# Side-chain recognition between a minibinder and a RelE/ParE family toxin

The target was a bacterial RelE/ParE family toxin from a type II toxin-antitoxin system. Its binding site combined an arginine-rich patch, a helical surface bearing tyrosine, leucine and glutamine side chains, and a pair of aspartates.

Target sequence: MNVAWQLVLAKEFERSIRKLDKPDIRRIKTYLDQVVQLDNPKDLGKELTADKVGLWRYRVGNFRVLVKFEDQQMQVIALDVGHRSTIYR

The starting design was a helical minibinder of 93 residues: GEEEKEEAREEEMANFLANLNYNARRGNANSPISQEVRRLVRFVAALIKQKKITVKGFKRLMRRFLRKHRRALVRNMGRRTYRRIMRRLRAIQ

Predicted complex (target, then binder):
Amino acid sequence: MNVAWQLVLAKEFERSIRKLDKPDIRRIKTYLDQVVQLDNPKDLGKELTADKVGLWRYRVGNFRVLVKFEDQQMQVIALDVGHRSTIYR
Amino acid sequence: GEEEKEEAREEEMANFLANLNYNARRGNANSPISQEVRRLVRFVAALIKQKKITVKGFKRLMRRFLRKHRRALVRNMGRRTYRRIMRRLRAIQ
């Protein structure tokens, strides 16, 4: 089964990623491109709990990418990105 | 702390799986070896989430898979990419 997920970048994600150094930008975007090639992108993500119901995250070095999944449209929506110490506040 | 180190190791394993799947799919997404890689990724990702595999166990499993299927993987993704994946696996701490 070769179903393709789509990567959708939210405006907050685009704003945040522009602030990072180019190597980090490349690493994060490369990882997201790879994740959407999985049969199930949730396999490598972690679901957040408490006040962040329905949100997930990926780890890329010291950065976290906040995502949500639109299962019916098969979309991985990258909501935001930031350093692990600051992104969840 | 020790939690941070464990999460870093899990991240390295996850990154390896994503990269392996990506390269197998790019080569020929419909090939039997691409299907085997997708199945492996789902299985090993579950083990990582359940805390049922160590880095050493992961590396042993991946090395065994990559060696067993070397010819098919090389045909699918090329020798240069296969060698790069092997180097990446060796570098996982």

The binder's first helix ran from target Arg84 and Arg59 past Tyr31 to Gln37, while its second helix faced target Asp39 and Asp43. All structures were predicted, and every binding outcome was computed from them rather than measured. Each round made substitutions in the running best, initially the starting design, and was judged against it. Residues belong to the binder unless assigned to the target.

## 1. Asn21→Met/Asn30→Gly

Asn21, on the first helix, hydrogen-bonded to the backbone of target Gln37 and rested against target Leu38, while the loop residue Asn30 bonded to target Asn2. With both replaced, predicted affinity fell sharply, and no reliable binding arrangement emerged. Methionine cannot donate the hydrogen bond of an amide, and glycine may have loosened the loop, but the two effects were not separated.

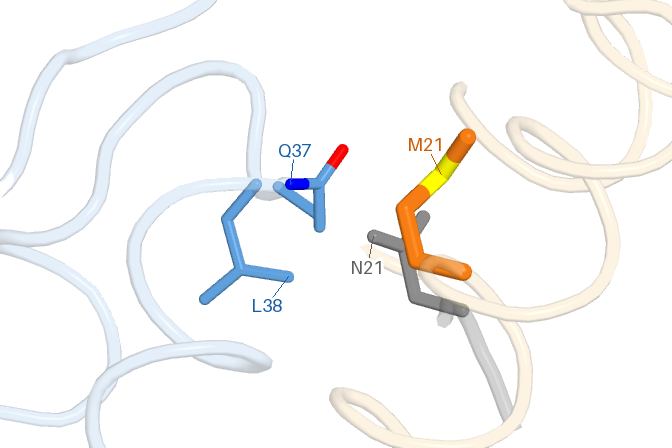
Asn21→Met beside target Gln37 and Leu38, with the old side chain in gray, the new one in orange and target residues in blue. Here and below, any dashes link polar atoms that lie close in one sampled model; some don't hold up in repeat predictions, and the text doesn't count them.

## 2. Asn30→Glu

The loop amide that bonded to target Asn2 was exchanged for a carboxylate. Predicted affinity was essentially unchanged, and the starting design was retained. Glu30 kept a hydrogen bond to the same partner, suggesting that either polar group could serve, although Lys49 lost its bond to the backbone of target Asp43.

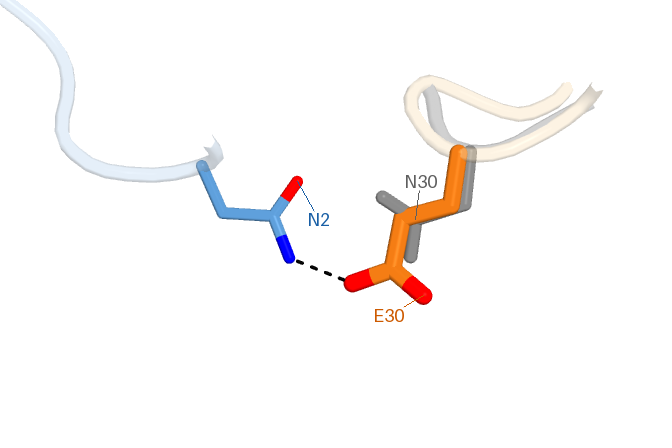
Asn30→Glu beside target Asn2.

## 3. Ala18→Lys/Ala29→Ile

Ala18, on the first helix, lay just within reach of target Tyr31, Gln34 and Leu44, and the backbone of loop residue Ala29 bonded to target Asn2. The variant was far less likely to bind, by the model, and could not be placed with confidence. A long, charged lysine probably suited this partly nonpolar surface poorly, though the branched isoleucine may also have disturbed the loop.

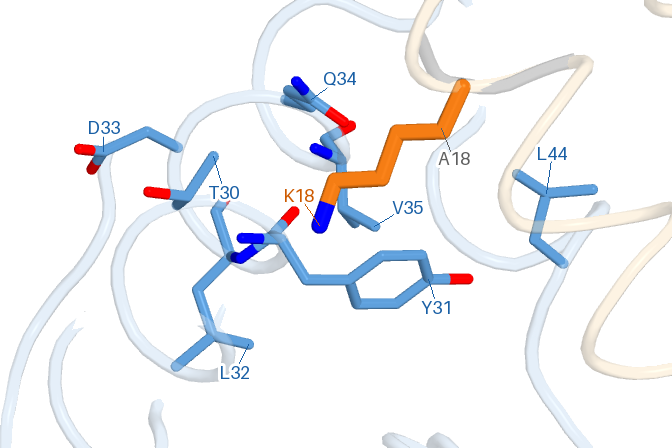
Ala18→Lys, overlaid on the earlier design's pose, with target Tyr31, Gln34, Val35 and Leu44.

## 4. Asn15→Gly

Asn15 lay against target Tyr31 from the middle of the first helix. Removing its side chain brought a predicted gain, and the variant became the running best. Gly15 only grazed target Tyr31 and Gln34, so the contacts did not explain the gain. Possibly the short asparagine had been partly buried without finding a hydrogen-bond partner.

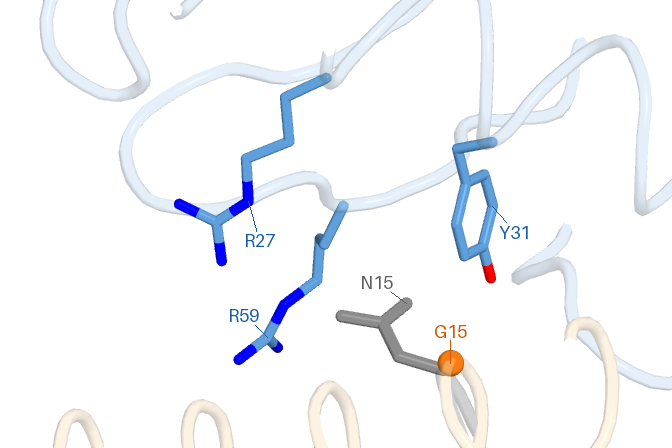
Asn15→Gly near target Arg27, Tyr31 and Arg59.

## 5. Tyr22→Phe

Tyr22, on the first helix, rested on target Gln34 and Gln37. Deleting its hydroxyl left predicted affinity about level, and tyrosine was kept. Phe22 touched the same glutamines, which implied that the ring supplied most of the contact.

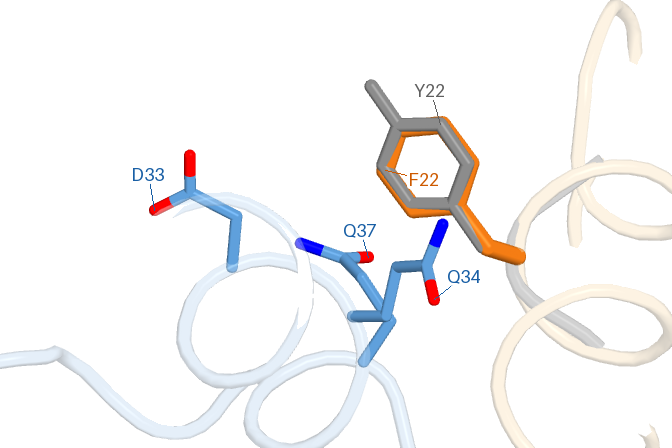
Tyr22→Phe with target Asp33, Gln34 and Gln37.

## 6. Glu11→Ala/Asn76→Leu

In the running best, Glu11 on the first helix formed a salt bridge with target Arg27, touched target Arg59 and Val60, and bonded to the backbone of target Gly61. Asn76, on the third helix, had no persistent target contact. Predicted affinity rose, and both substitutions were carried forward.

Ala11 kept only the contact with target Arg59, but new salt bridges joined Glu4 to target Arg59, Glu7 to target Arg57 and Glu12 to target Arg27. A small residue here may have freed the arginines to pair with neighbouring glutamates. Leu76 still made no lasting target contact, although it could have helped by stabilizing its helix.

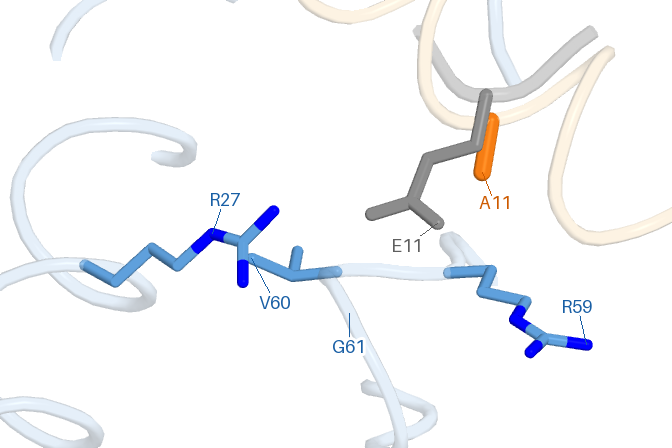
Glu11→Ala among target Arg27, Arg59, Val60 and Gly61.

## 7. Arg25→Lys/Lys49→Leu

Arg25, on the first helix, bonded to the side chain and backbone of target Gln37 and paired with target Asp39. Lys49, on the second, bonded to the backbone of target Lys42, Asp43 and Gly45. The substitutions caused a large predicted loss and left no dependable model of the complex. Leucine's side chain cannot bond to backbone carbonyls, and lysine lacks arginine's broad array of donors, so either change could have been responsible.

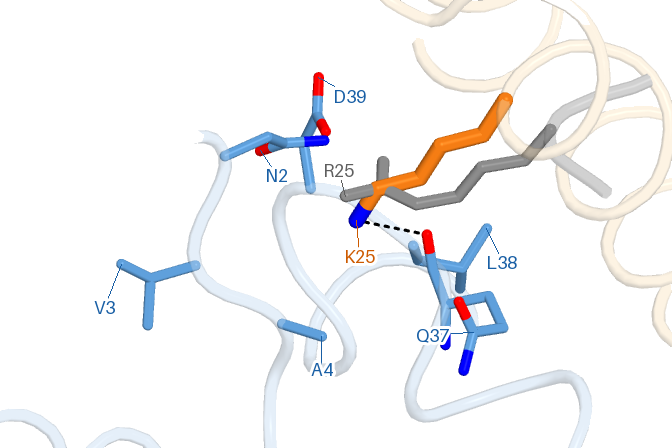
Arg25→Lys near target Gln37, Leu38 and Asp39.

## 8. Glu7→Tyr/Asn19→Ser

On the first helix, Glu7 formed salt bridges with target Arg57, Arg59 and Arg64, whereas Asn19 merely brushed target Gln34. Replacing them was expected to reduce affinity greatly, and the binder's position became uncertain. Putting a bulky, neutral ring in place of a charge amid the arginines seemed the likelier cause, though it was not tested alone.

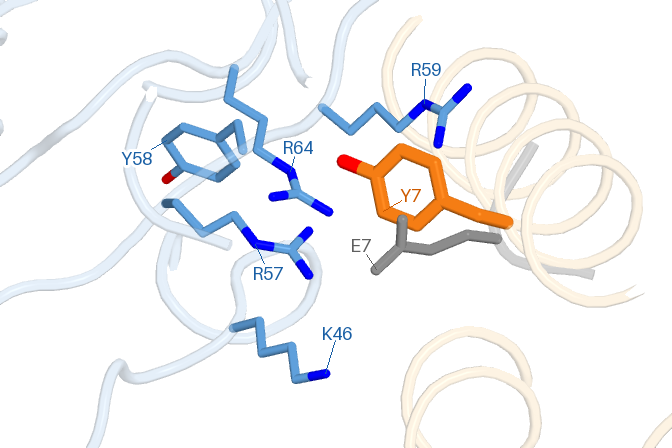
Glu7→Tyr, overlaid on the earlier design's pose, with target Arg57, Arg59 and Arg64.

## 9. Glu12→Ala

Glu12, on the first helix, had paired with target Arg27 since round 6. When it was shortened to alanine, predicted affinity fell steeply. Ala12 made no lasting target contact, and the salt bridges from Glu4 to target Arg59 and from Arg42 to target Asp43 also disappeared. The carboxylate apparently helped to hold the wider interface in register.

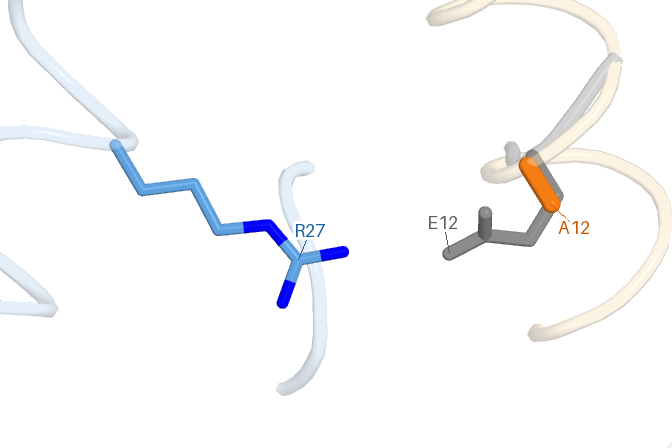
Glu12→Ala opposite target Arg27.

## 10. Gly15→Gln/Arg38→Gly

Gly15 scarcely reached target Tyr31 and Gln34, while Arg38, on the second helix, lay against target Asp39 in a salt bridge. Together the substitutions gave a large predicted gain and a new running best.

Gln15 hydrogen-bonded to target Arg27 and packed against target Tyr31, as Ala18 now did too. One methylene longer than asparagine and more favourable to helices than glycine, glutamine plausibly offered both reach and stability. Gly38 gave up the salt bridge, and Arg25 lost its bond to the side chain of target Gln37. Whether removing Arg38 helped or was simply tolerated remained unresolved.

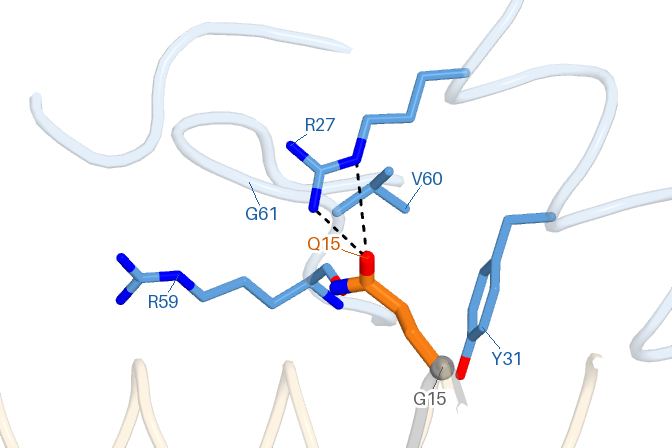
Gly15→Gln with target Arg27, Tyr31 and Val60.

## 11. Asn21→Tyr

Asn21 still bonded to the backbone of target Gln37 and touched target Leu38. With tyrosine there, the design was less likely to bind, by the model, and was set aside. Tyr21 lay against both residues and bonded to target Asp39, but the backbone bond was gone. Arg25 regained its bond to the side chain of target Gln37 while losing that backbone and its salt bridge to target Asp39, so the ring may have displaced a useful neighbour.

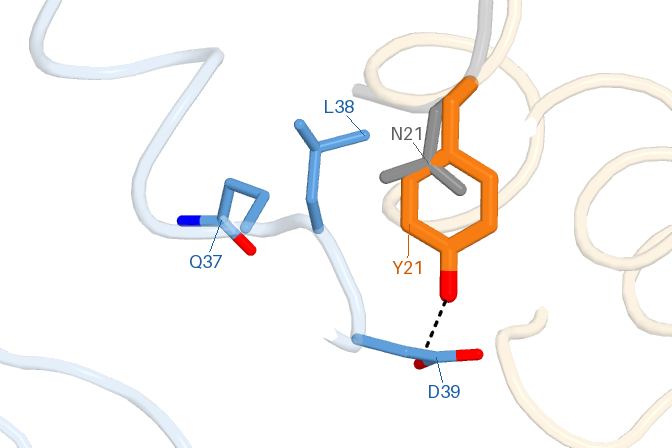
Asn21→Tyr beside target Gln37, Leu38 and Asp39.

## 12. Ala11→Lys

The methyl group of Ala11 sat against target Arg59. Lysine produced a large predicted loss, with no trustworthy placement of the binder. A long, positive side chain would probably be both crowded and repelled among the target's arginines.

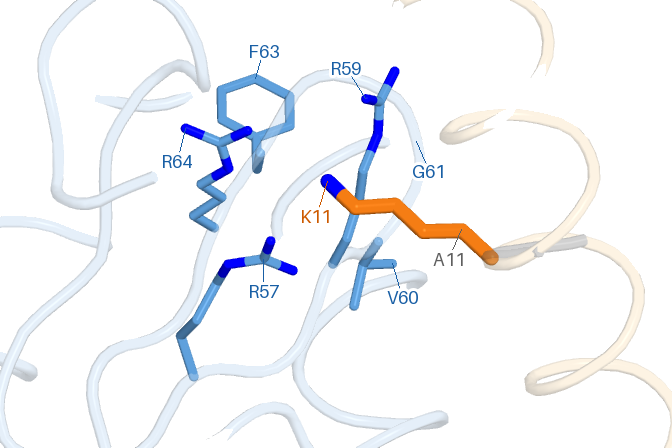
Ala11→Lys, overlaid on the earlier design's pose, with target Arg57, Arg59 and Arg64.

## 13. Ala14→Val/Gln15→Trp

Ala14, on the first helix, touched target Leu44, and the adjacent Gln15 engaged target Arg27 and Tyr31. Enlarging both made predicted affinity fall sharply, and the model found no convincing complex. The added bulk may have held the helix off the target, and tryptophan lacks the amide oxygen suited to arginine. Neither substitution could be blamed alone.

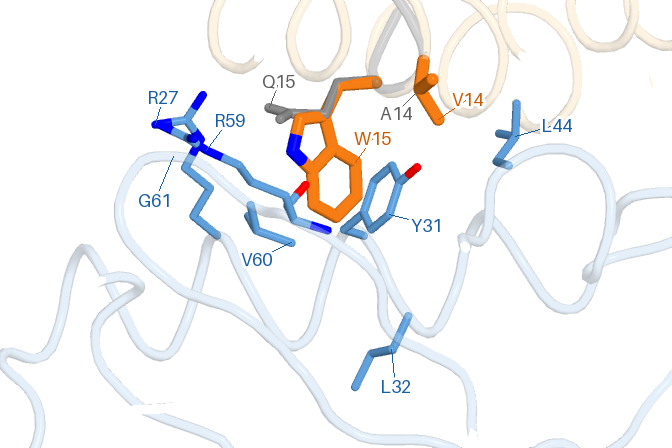
Ala14→Val/Gln15→Trp, overlaid on the earlier design's pose, with target Arg27, Tyr31 and Leu44.

## 14. Gln15→Tyr/Asn21→Gln

Gln15 hydrogen-bonded to target Arg27, and Asn21 to the backbone of target Gln37. By the model, the double variant was much less likely to bind, and its contacts could not be assigned reliably. As in round 13, a ring at position 15 may have fitted poorly, or the longer amide at position 21 may have overshot its partner.

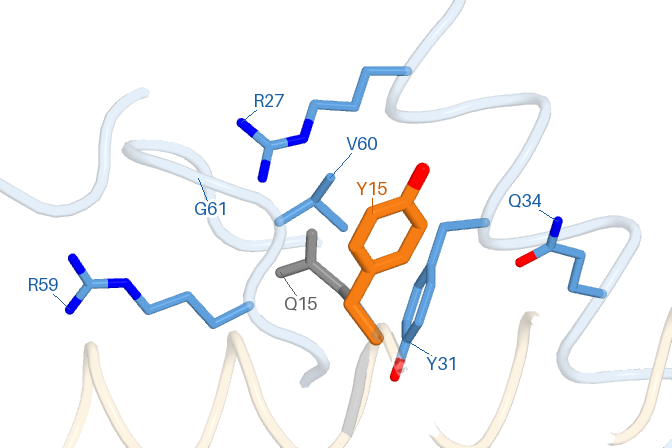
Gln15→Tyr, overlaid on the earlier design's pose, with target Arg27, Tyr31 and Gln34.

## 15. Ala18→Leu/Asn21→Tyr

Ala18 rested on target Tyr31, a helical turn from the contacts of Asn21 with target Gln37 and Leu38. A large predicted loss followed their replacement. Leu18 spread across target Tyr31, Gln34, Val35, Leu38 and Leu44, and Tyr21 kept the backbone bond while adding one to target Asp39. However, Glu12 parted from target Arg27, Ala14 from target Leu44 and Gln15 from target Tyr31. The larger residues seemed to gain local contact by levering away the preceding stretch of helix.

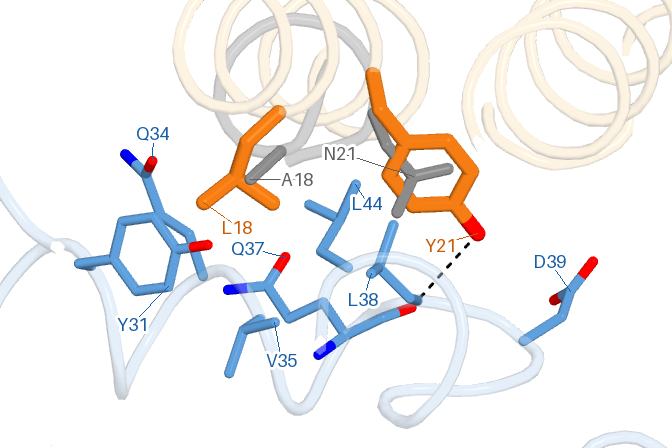
Ala18→Leu/Asn21→Tyr with target Tyr31, Gln37, Leu38, Asp39 and Leu44.

## 16. Arg25→Leu/Gly38→Asn

Arg25 bonded to the backbone of target Gln37 and paired with target Asp39, which Gly38 hardly touched. The substitutions were expected to reduce affinity substantially. Leu25 retained only packing against target Gln37, while Asn38 bonded to target Asp39. Glu12 and Gln15 lost their links to target Arg27, and Lys49 its bond to the backbone of target Asp43. The new hydrogen bond probably could not replace the polar anchoring of Arg25, though Asn38 may have had its own cost.

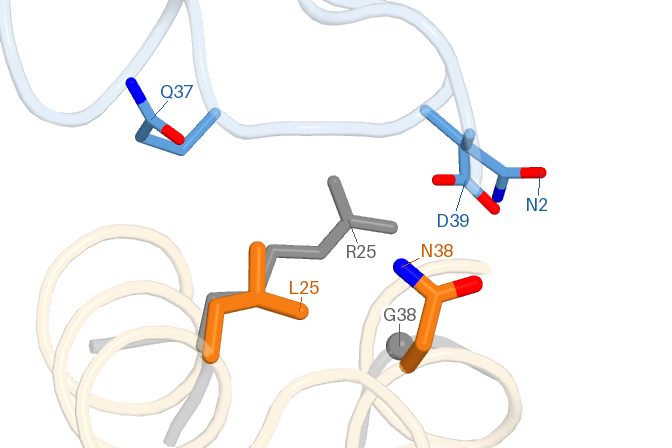
Arg25→Leu/Gly38→Asn near target Asn2, Gln37 and Asp39.

## 17. Glu4→Tyr/Lys49→Asn

Glu4, early in the first helix, paired with target Arg59 and Arg84, and Lys49 bonded to the backbone of target Lys42, Asp43 and Gly45. Predicted affinity fell far below that of the running best. Tyr4 touched and hydrogen-bonded to target Arg84, Asn49 reached only the backbone of target Asp43, and Gln15 gained contact with target Val60. Neutral groups appeared to be poor replacements at one or both positions.

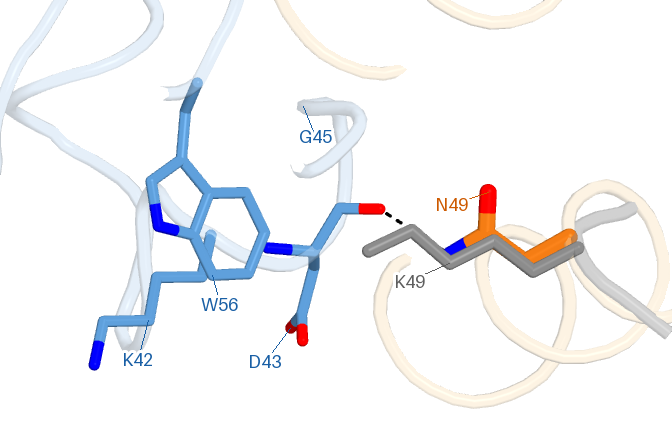
Lys49→Asn with target Lys42, Asp43, Gly45 and Trp56.

## 18. Ala11→Glu/Ala18→Leu

Ala11 lay against target Arg59, and Ala18 against target Tyr31. The result was a predicted loss, so both alanines stayed. Glu11 recovered its earlier contacts with target Arg27, Val60 and Gly61, and Leu18 made the same broad contact as in round 15. Meanwhile, Glu7 lost its salt bridges to target Arg57 and Arg64, and Glu12 its bridge to target Arg27. This partly reversed round 6 and suggested competition among the glutamates, although leucine's bulk could also have contributed.

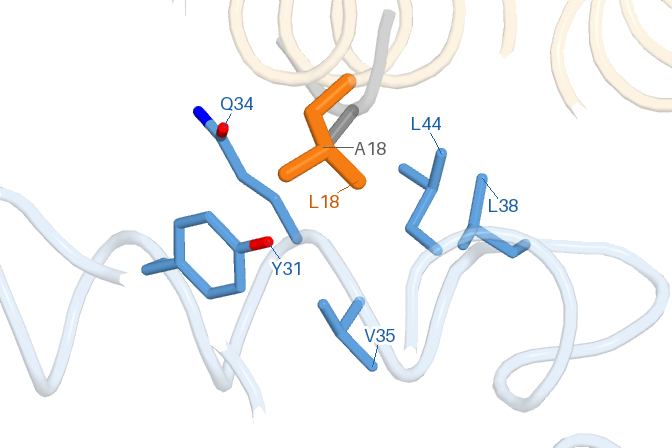
Ala18→Leu among target Tyr31, Gln34, Val35, Leu38 and Leu44.

## The final design and the target's preferences

The best design overall came from round 10. It differed from the start by Glu11→Ala/Asn15→Gln/Arg38→Gly/Asn76→Leu, with much higher predicted affinity and a confidently modelled interface.

Final sequence: GEEEKEEAREAEMAQFLANLNYNARRGNANSPISQEVGRLVRFVAALIKQKKITVKGFKRLMRRFLRKHRRALVRLMGRRTYRRIMRRLRAIQ

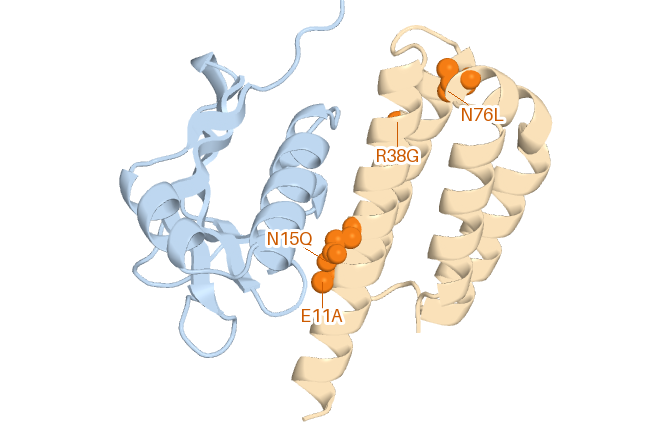
The final complex, with the target in pale blue, the binder in pale orange and side chains that differ from the start as orange spheres.

The predictions favoured a first helix presenting glutamates at positions 4, 7 and 12 to the target's arginines, with the clearest evidence for Glu12. Between them, position 11 did best as a small, neutral alanine. Near target Tyr31 and Leu44, the preferred arrangement was alanine at 14 and 18, with a glutamine at 15 long enough to reach target Arg27.

Farther along, the favoured designs used Asn21, Arg25 and Lys49 as hydrogen-bond donors to the target's backbone, and Arg25 and Arg42 as partners for target Asp39 and Asp43. Position 22 accepted either tyrosine or phenylalanine, and the salt bridge from position 38 was dispensable.

The predictions disfavoured a positive charge at 11, loss of the acid at 12 and tyrosine at 21. Paired substitutions also argued, less directly, against bulk at 14 and 18, aromatic rings at 15 and shorter side chains at 25 and 49. Extra local contact brought no predicted benefit when it came at the expense of the salt bridges along the first helix.